# Reading a nanobody interface, swap by swap

The starting design is a nanobody set against a type I restriction-modification DNA specificity domain-containing protein from Bacilli, touching it mainly through the three CDR loops.

Target: MSNNLYRLSDICSPKQWKTISMNQLTDEGYPVYGANGIIGYYSEYTHTEETILITCRGATCGEINICQPYSYVTGNAMALDSLDKEKVDLKYLYYYLKYRGFKDVISGSAQPQITRNNISKIKIYLPDKNRQMLISSSEE

Starting design: QVQLVESGGGLVQPRGSLRLSCAASGFTFSYVAFSWYRQAPGKEREMVSTIKNGNGATNYSDSVKGRFTISRDNAKNTVYLHMNSLKPEDTAVYYCNAEGGEDSPWGQGTQVTVSS

Modelled complex:
């Protein structure tokens, strides 16, 4: 009955990666994802595959995105690394989280933040993979 | 080097209007979202409004919705805050900040004072 309810940390490893200084960004190379999408380009990448990103600092805290393969993800975007693809479809999780929102785990008025600890504890409803794929297809 | 310079503040009567400007340099302006923050004496700095890169989508805190308008001019590397229907509680130092890097500096800000 409650077998379909998971903590976010049960299905992925939320992580903040090393920040690149804004003056090091260029218009060539791998895309760099920051607080609200691509903020420039760089000669290195942190991720080889599509990964869900949740903005974790600043005024756009709680926004959700998916990075391109071969992207650098900066520390202002929490990456949901090591997704358990046996249990969860990437697009299902994206739409689930987009509808769920993160208002309950955002703290700080001067600099809004989502901490790794707080986001790791949120609960996720995961029906079987076929139902997940049906749901994500209807959202697209 | 990354620089953000706020201007346009001043003393204004209640229900008055002001336009703040934020000049940005040292990075590619069009790639970056920007926000206005404010800090009243003895209070923590709080978000007022944000404007995204790309489609230019905007967001506002509840305390300023319907009264303030954020905009950007990518050709001039400048962010604006148009403040209407000002109230004494809007009195604060206003700062802009780039939402994309942890090392975005805070400028000196610009003082807005709404007389009572």

Numbering runs sequentially along each chain, without antibody conventions. Every structure and binding outcome here is computed, not measured.

The binder's CDR1 rests on target Met22, Asn36, Ile39 and Gly40. In CDR2, Lys52 forms a salt bridge with target Glu63, while acidic CDR3 residues meet target Thr19, Ser21, Arg57 and Ala59. Each mutant is built on the working design, the best so far, and compared with it. Residues are the binder's unless marked as the target's.

## Mutant 1

Ala33 rests on target Asn36, and Ser35 grazes target Ala59. Glu102 bonds with target Thr19 and Arg57, and Asp103 with target Ser21. Does the A33G, S35A, E102L, D103E mutant hold on more tightly?

Seemingly not; its predicted grip loosens, and no reliable pose emerges. Leucine cannot form glutamate's salt bridge, which may contribute.

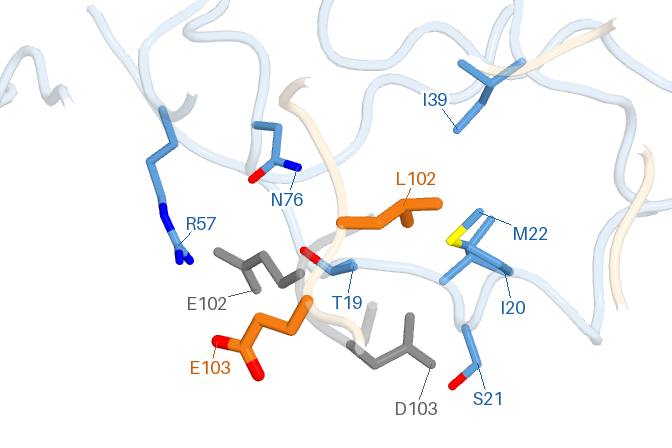
E102L and D103E laid onto the earlier pose near target Thr19, Ser21 and Arg57, with old side chains gray, new ones orange and target residues blue. Only one of the repeated predictions is pictured each time, with dashes for its possible hydrogen bonds; the text follows the consensus of the predictions, so the two can differ.

## Mutant 2

Phe27 and Ser104 lie against or near target Met22, Tyr31 touches target Ile39 and Gly40, and Gly100 skims target Asn76. If we swap in F27W, Y31H, G100S and S104D, does the hold change?

Yes, predicted binding falls sharply, leaving the placement uncertain. Histidine may cover the hydrophobic isoleucine less well than tyrosine.

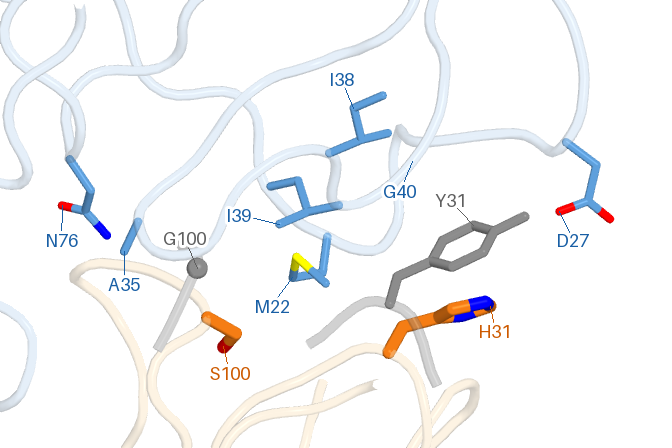
Y31H and G100S near target Ile39, Gly40 and Asn76.

## Mutant 3

K52R, G100R and E102D alter the salt bridges to target Glu63 and Arg57 and a glycine near target Ile39. Is this mutant better, worse or the same?

Much worse, as predicted, with no dependable pose. Both bridging residues keep their charge but change reach, and Arg100 may bring charge to a greasy surface.

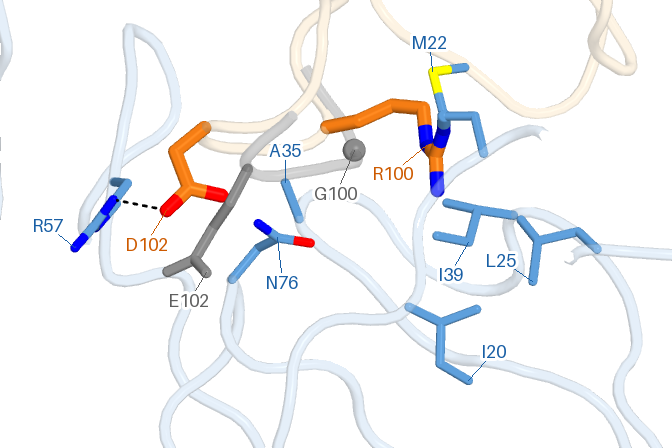
G100R and E102D near target Met22, Ile39 and Arg57.

## Mutant 4

Tyr31 covers target Ile39, Ala98 brushes target Met22, and Glu102 pairs with target Arg57. Does Y31Q, A98L, E102H tighten the grip?

Seemingly not; the modelled grip is far weaker and the pose unresolved. Giving up an aromatic ring and a negative charge could both matter.

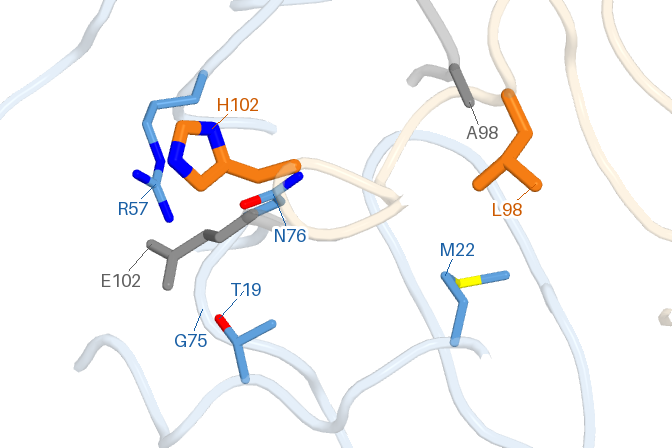
E102H and A98L near target Thr19, Met22 and Arg57.

## Mutant 5

Ala33 touches target Asn36, Gly101 skims target Met22 and Asn76, and Glu102 bonds with target Thr19 and Arg57. Do A33P, G101F and E102A change the hold?

Yes, much of the predicted hold goes, along with any clear pose. Phenylalanine may crowd the loop, and alanine offers arginine no partner.

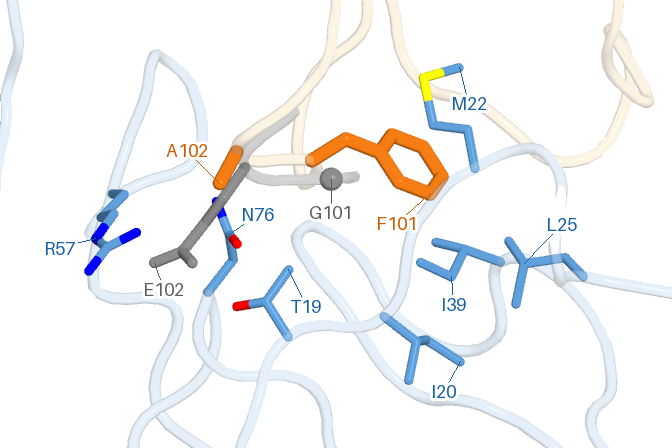
G101F and E102A near target Thr19, Met22 and Arg57.

## Mutant 6

Val32 touches target Met22, Phe34 has no lasting contact, and Gly100 and Gly101 only graze the surface around target Asn76. Is V32F, F34M, G100L, G101T better, worse or the same?

Better, by prediction, and it becomes the working design. Phe32 spans target Met22 and Ile39. Leu100 leans on that methionine while its backbone hydrogen-bonds to target Asn76, and Thr101 bonds to the target backbone at Ile20 and Met22. Tyr37 and Thr50 gain contact with target Ala59, though Glu102 loses its bond to target Thr19. Enclosing the methionine probably helps, but no single swap can claim the gain.

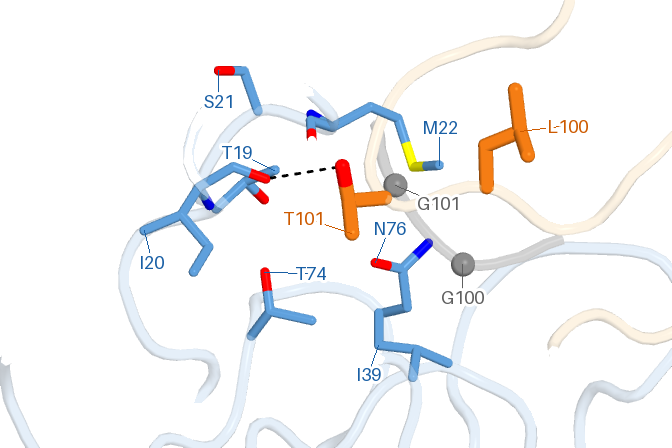
G101T and G100L near target Ile20, Met22 and Asn76.

## Mutant 7

Tyr31 rests on target Ile39, Asn53 grazes target Asn36, and Leu100 lies on target Met22. Does Y31R, N53R, L100F hold more tightly?

Seemingly not; predicted binding drops steeply, with no settled pose. A rigid ring may fit position 100 less well than leucine.

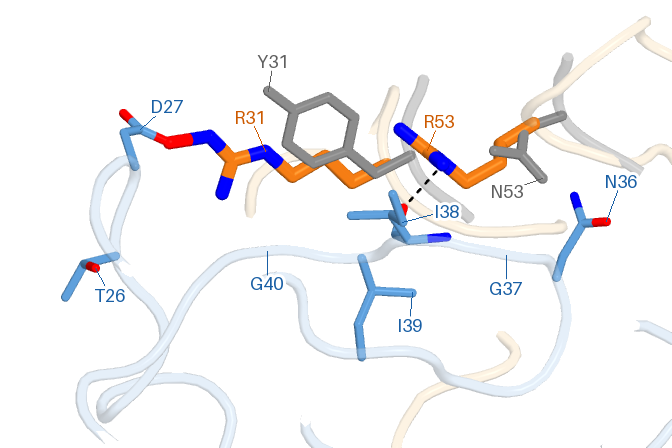
Y31R and N53R near target Asn36 and Ile39.

## Mutant 8

Ala33 and Asn53 sit by target Asn36, Thr101 bonds to the target backbone, and Glu102 touches target Ser21 and Met22. Do A33P, N53P, T101L and E102D alter the hold?

Yes, it is predicted to weaken greatly, and the pose is uncertain. Leucine lacks threonine's hydroxyl, a plausible cost.

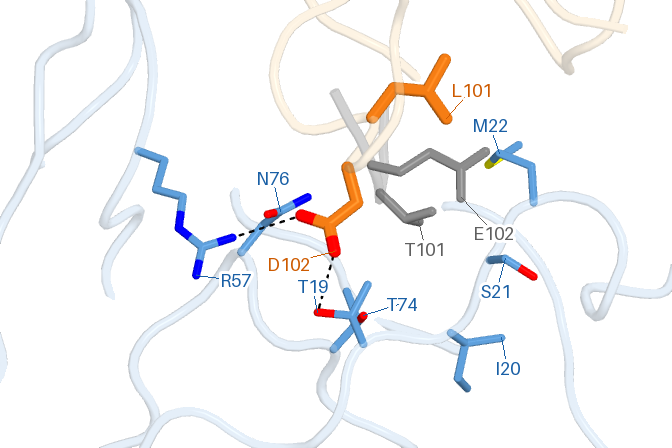
T101L and E102D near target Ile20, Ser21 and Met22.

## Mutant 9

Phe27 brushes target Met22, Tyr31 touches target Ile39, and Asn53 skims target Asn36. Is F27I, Y31I, N53D better, worse or the same?

Far worse in the prediction, without a trustworthy pose. These modest contacts do not explain so large a loss.

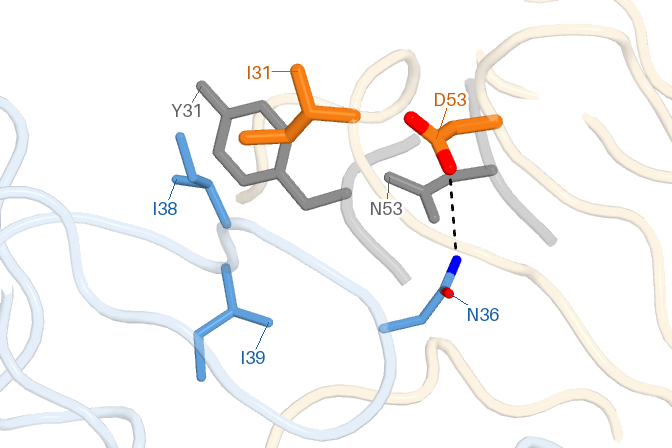
Y31I and N53D near target Asn36, Ile38 and Ile39.

## Mutant 10

Tyr31 touches target Ile39, Ala33 target Asn36, and Glu102 target Ser21 and Met22. Does Y31R, A33P, E102D grip more tightly?

Seemingly yes; the predicted gain makes it the working design. Arg31 still touches target Ile39, Pro33 meets target Ala35 and Thr60, and Asp102 hydrogen-bonds to the backbone of target Met22. Proline may steady CDR1, and the shorter acid may fit more closely. All three swaps appear in earlier losing mutants, so their company matters.

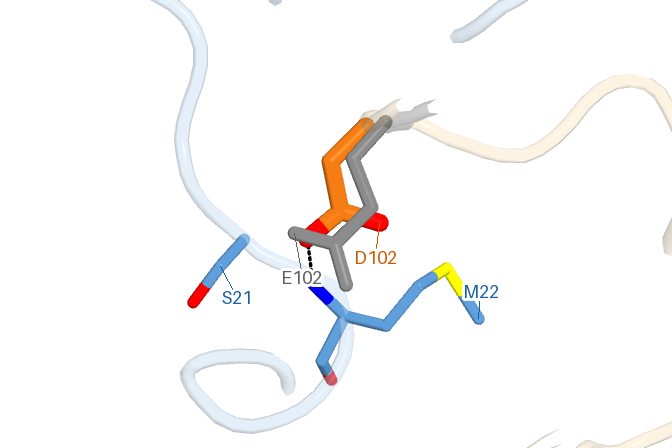
E102D beside target Ser21 and Met22.

## Mutant 11

Arg31 touches target Ile39, while Leu100 and Thr101 flank target Met22. If we swap in R31Y, L100G and T101F, does the hold change?

Yes, the computed hold is much poorer, with no firm pose. Losing leucine's packing and threonine's hydroxyl together is a likely reason.

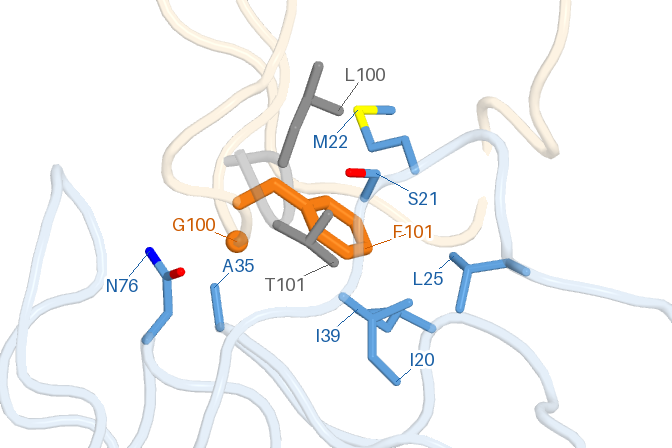
T101F and L100G near target Ile20, Met22 and Asn76.

## Mutant 12

Leu100, Thr101 and Asp102 all contact target Met22. Is L100F, T101Y, D102S better, worse or the same?

Much worse, the prediction says, and no convincing pose forms. Adjacent aromatic rings may overfill this stretch.

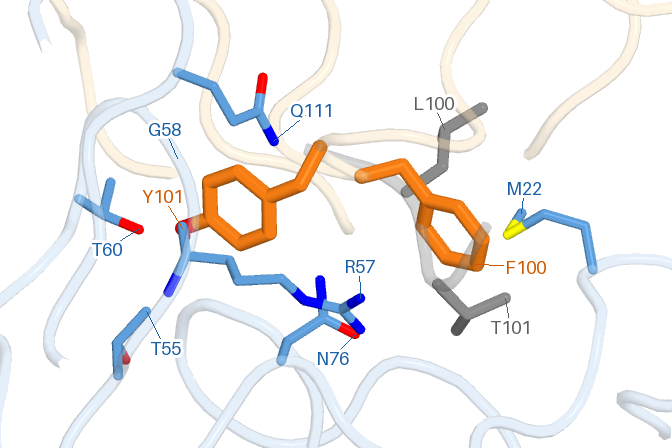
T101Y and L100F laid onto the earlier pose near target Met22, Arg57 and Asn76.

## Mutant 13

Phe32, Leu100, Thr101 and Asp102 surround target Met22. Does F32L, L100Y, T101S, D102I hold more tightly?

Seemingly not; the predicted grip loosens greatly. Leu32 keeps phenylalanine's partners, and Tyr100 spreads onto target Ile20, Ser21, Leu25 and Ile39. Yet Ser101 and Ile102 hardly reach the target, and the hydrogen bonds at those positions vanish. Broader packing apparently cannot compensate.

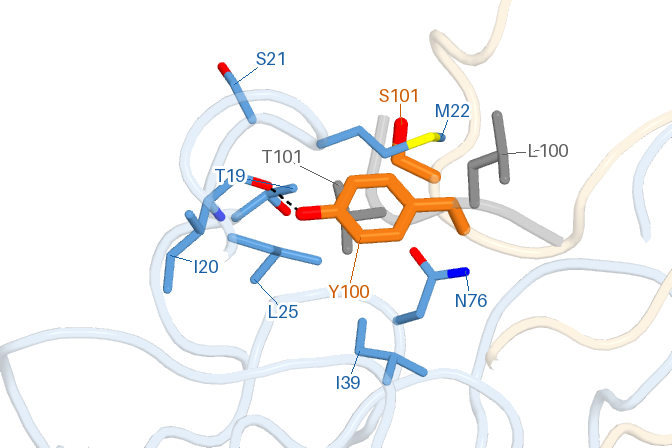
L100Y and T101S near target Ile20, Met22 and Leu25.

## Mutant 14

Arg31 and Phe32 touch target Ile39, and Leu100 and Thr101 touch target Met22. Do R31V, F32L, L100K and T101S change the hold?

Yes, predicted binding falls a long way, leaving no credible pose. Lysine's charge may suit the methionine poorly, and serine lacks threonine's methyl for packing.

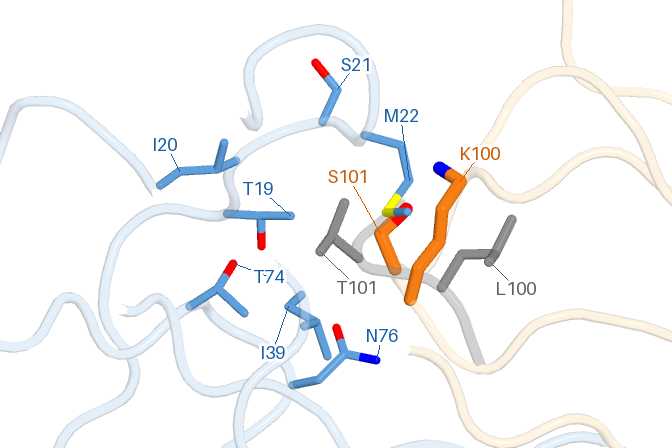
T101S and L100K near target Ile20, Met22 and Ile39.

## Mutant 15

Arg31 and Phe32 share target Ile39, and Asn53 now hydrogen-bonds to target Asn36. Is R31Y, F32I, N53D better, worse or the same?

Far worse, as modelled, with its placement unresolved. Isoleucine may be too short to span the patch phenylalanine covers.

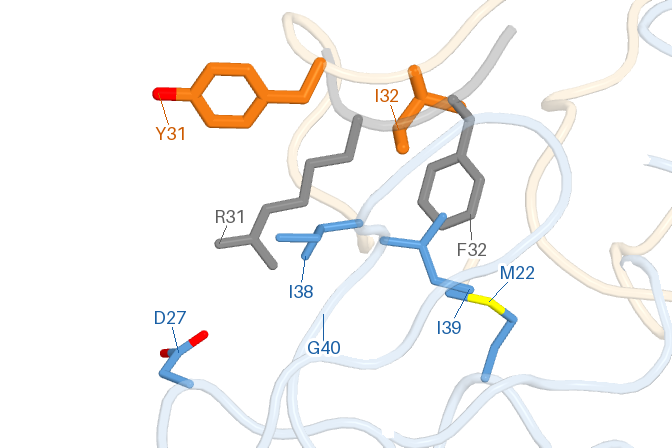
R31Y and F32I near target Met22 and Ile39.

## Mutant 16

Phe27 grazes target Met22, which Phe32 and Asp102 both contact, and Glu99 bonds to the backbone of target Ala59. Does F27Y, F32N, E99G, D102L tighten the grip?

Seemingly not; predicted binding is far weaker, with no assured pose. Removing two hydrogen-bonding acids and a hydrophobic ring probably strips several supports at once.

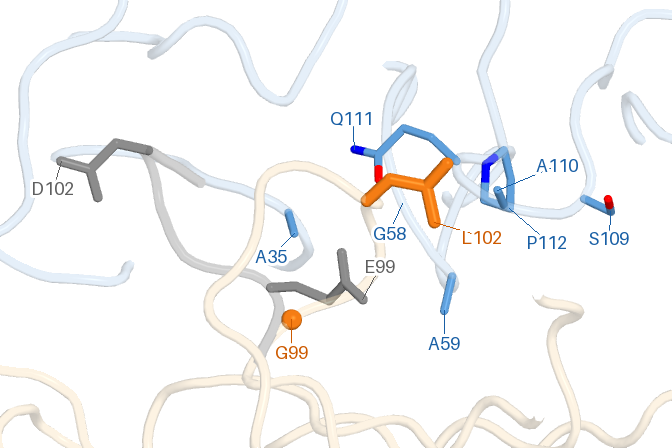
D102L and E99G laid onto the earlier pose near target Gly58, Ala59 and Gln111.

## Mutant 17

Phe27 skims target Met22, Arg31 touches target Ile39, and Phe32 touches both. Do F27H, R31H and F32Y alter the hold?

Yes, the expected hold declines sharply and the pose is doubtful. More polar rings may suit this hydrophobic patch poorly.

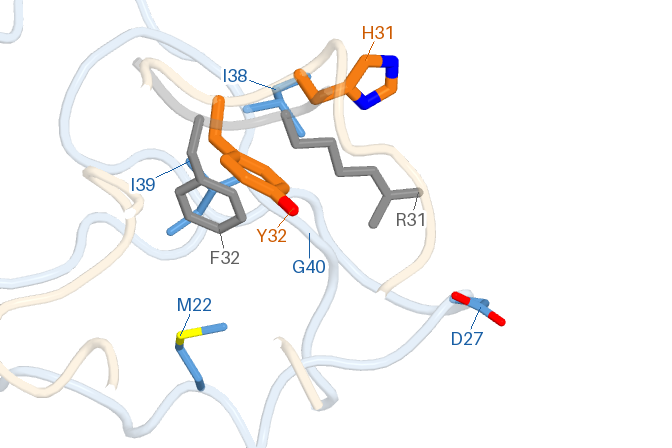
R31H and F32Y near target Met22 and Ile39.

## Mutant 18

Asn53 hydrogen-bonds to target Asn36, while Ala57 and Ser104 have no lasting contacts. Is N53P, A57S, S104G better, worse or the same?

Better, by prediction, and all three swaps are kept. None of the new residues steadily touches the target, but the pose shifts. Phe32 and Pro33 meet target Asn36, and Tyr37 bonds to the backbone of target Ala59. Arg31 leaves target Ile39, and Phe32 leaves target Met22. The benefit may come indirectly, through loop shape.

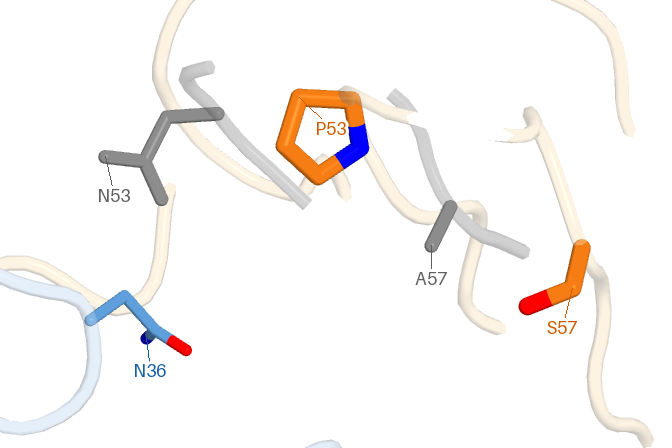
N53P and A57S with target Asn36.

## What this target favors

Mutant 18 is the best overall, predicted to bind far better than the start, with a confidently modelled interface.

Final design: QVQLVESGGGLVQPRGSLRLSCAASGFTFSRFPMSWYRQAPGKEREMVSTIKPGNGSTNYSDSVKGRFTISRDNAKNTVYLHMNSLKPEDTAVYYCNAELTDDGPWGQGTQVTVSS

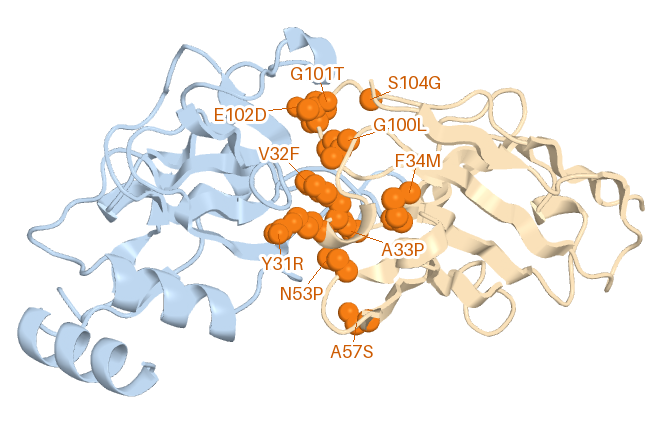
The final complex, with the target pale blue, the binder pale orange and side chains changed from the start as orange spheres.

The predictions favor hydrophobic cover for target Met22 and Ile39, supplied by Leu100, Thr101 and Phe32, with Pro33 against target Asn36 and Thr60. Around this patch they favor well-placed polar groups: Glu99 and Tyr37 at the backbone of target Ala59, Asp102 at target Thr19 and Arg57, Asp103 at target Ser21, and Lys52 opposite target Glu63. Framework residues 44 to 47 add contact around target Ala110 and Gln111.

They disfavor aromatic or positively charged side chains at 100, bulky ones at 101, replacing Phe32, and losing the acid at 102. Because the swaps always come in groups, these preferences are inferences about combinations, and a swap that loses in one setting can be part of a gain in another.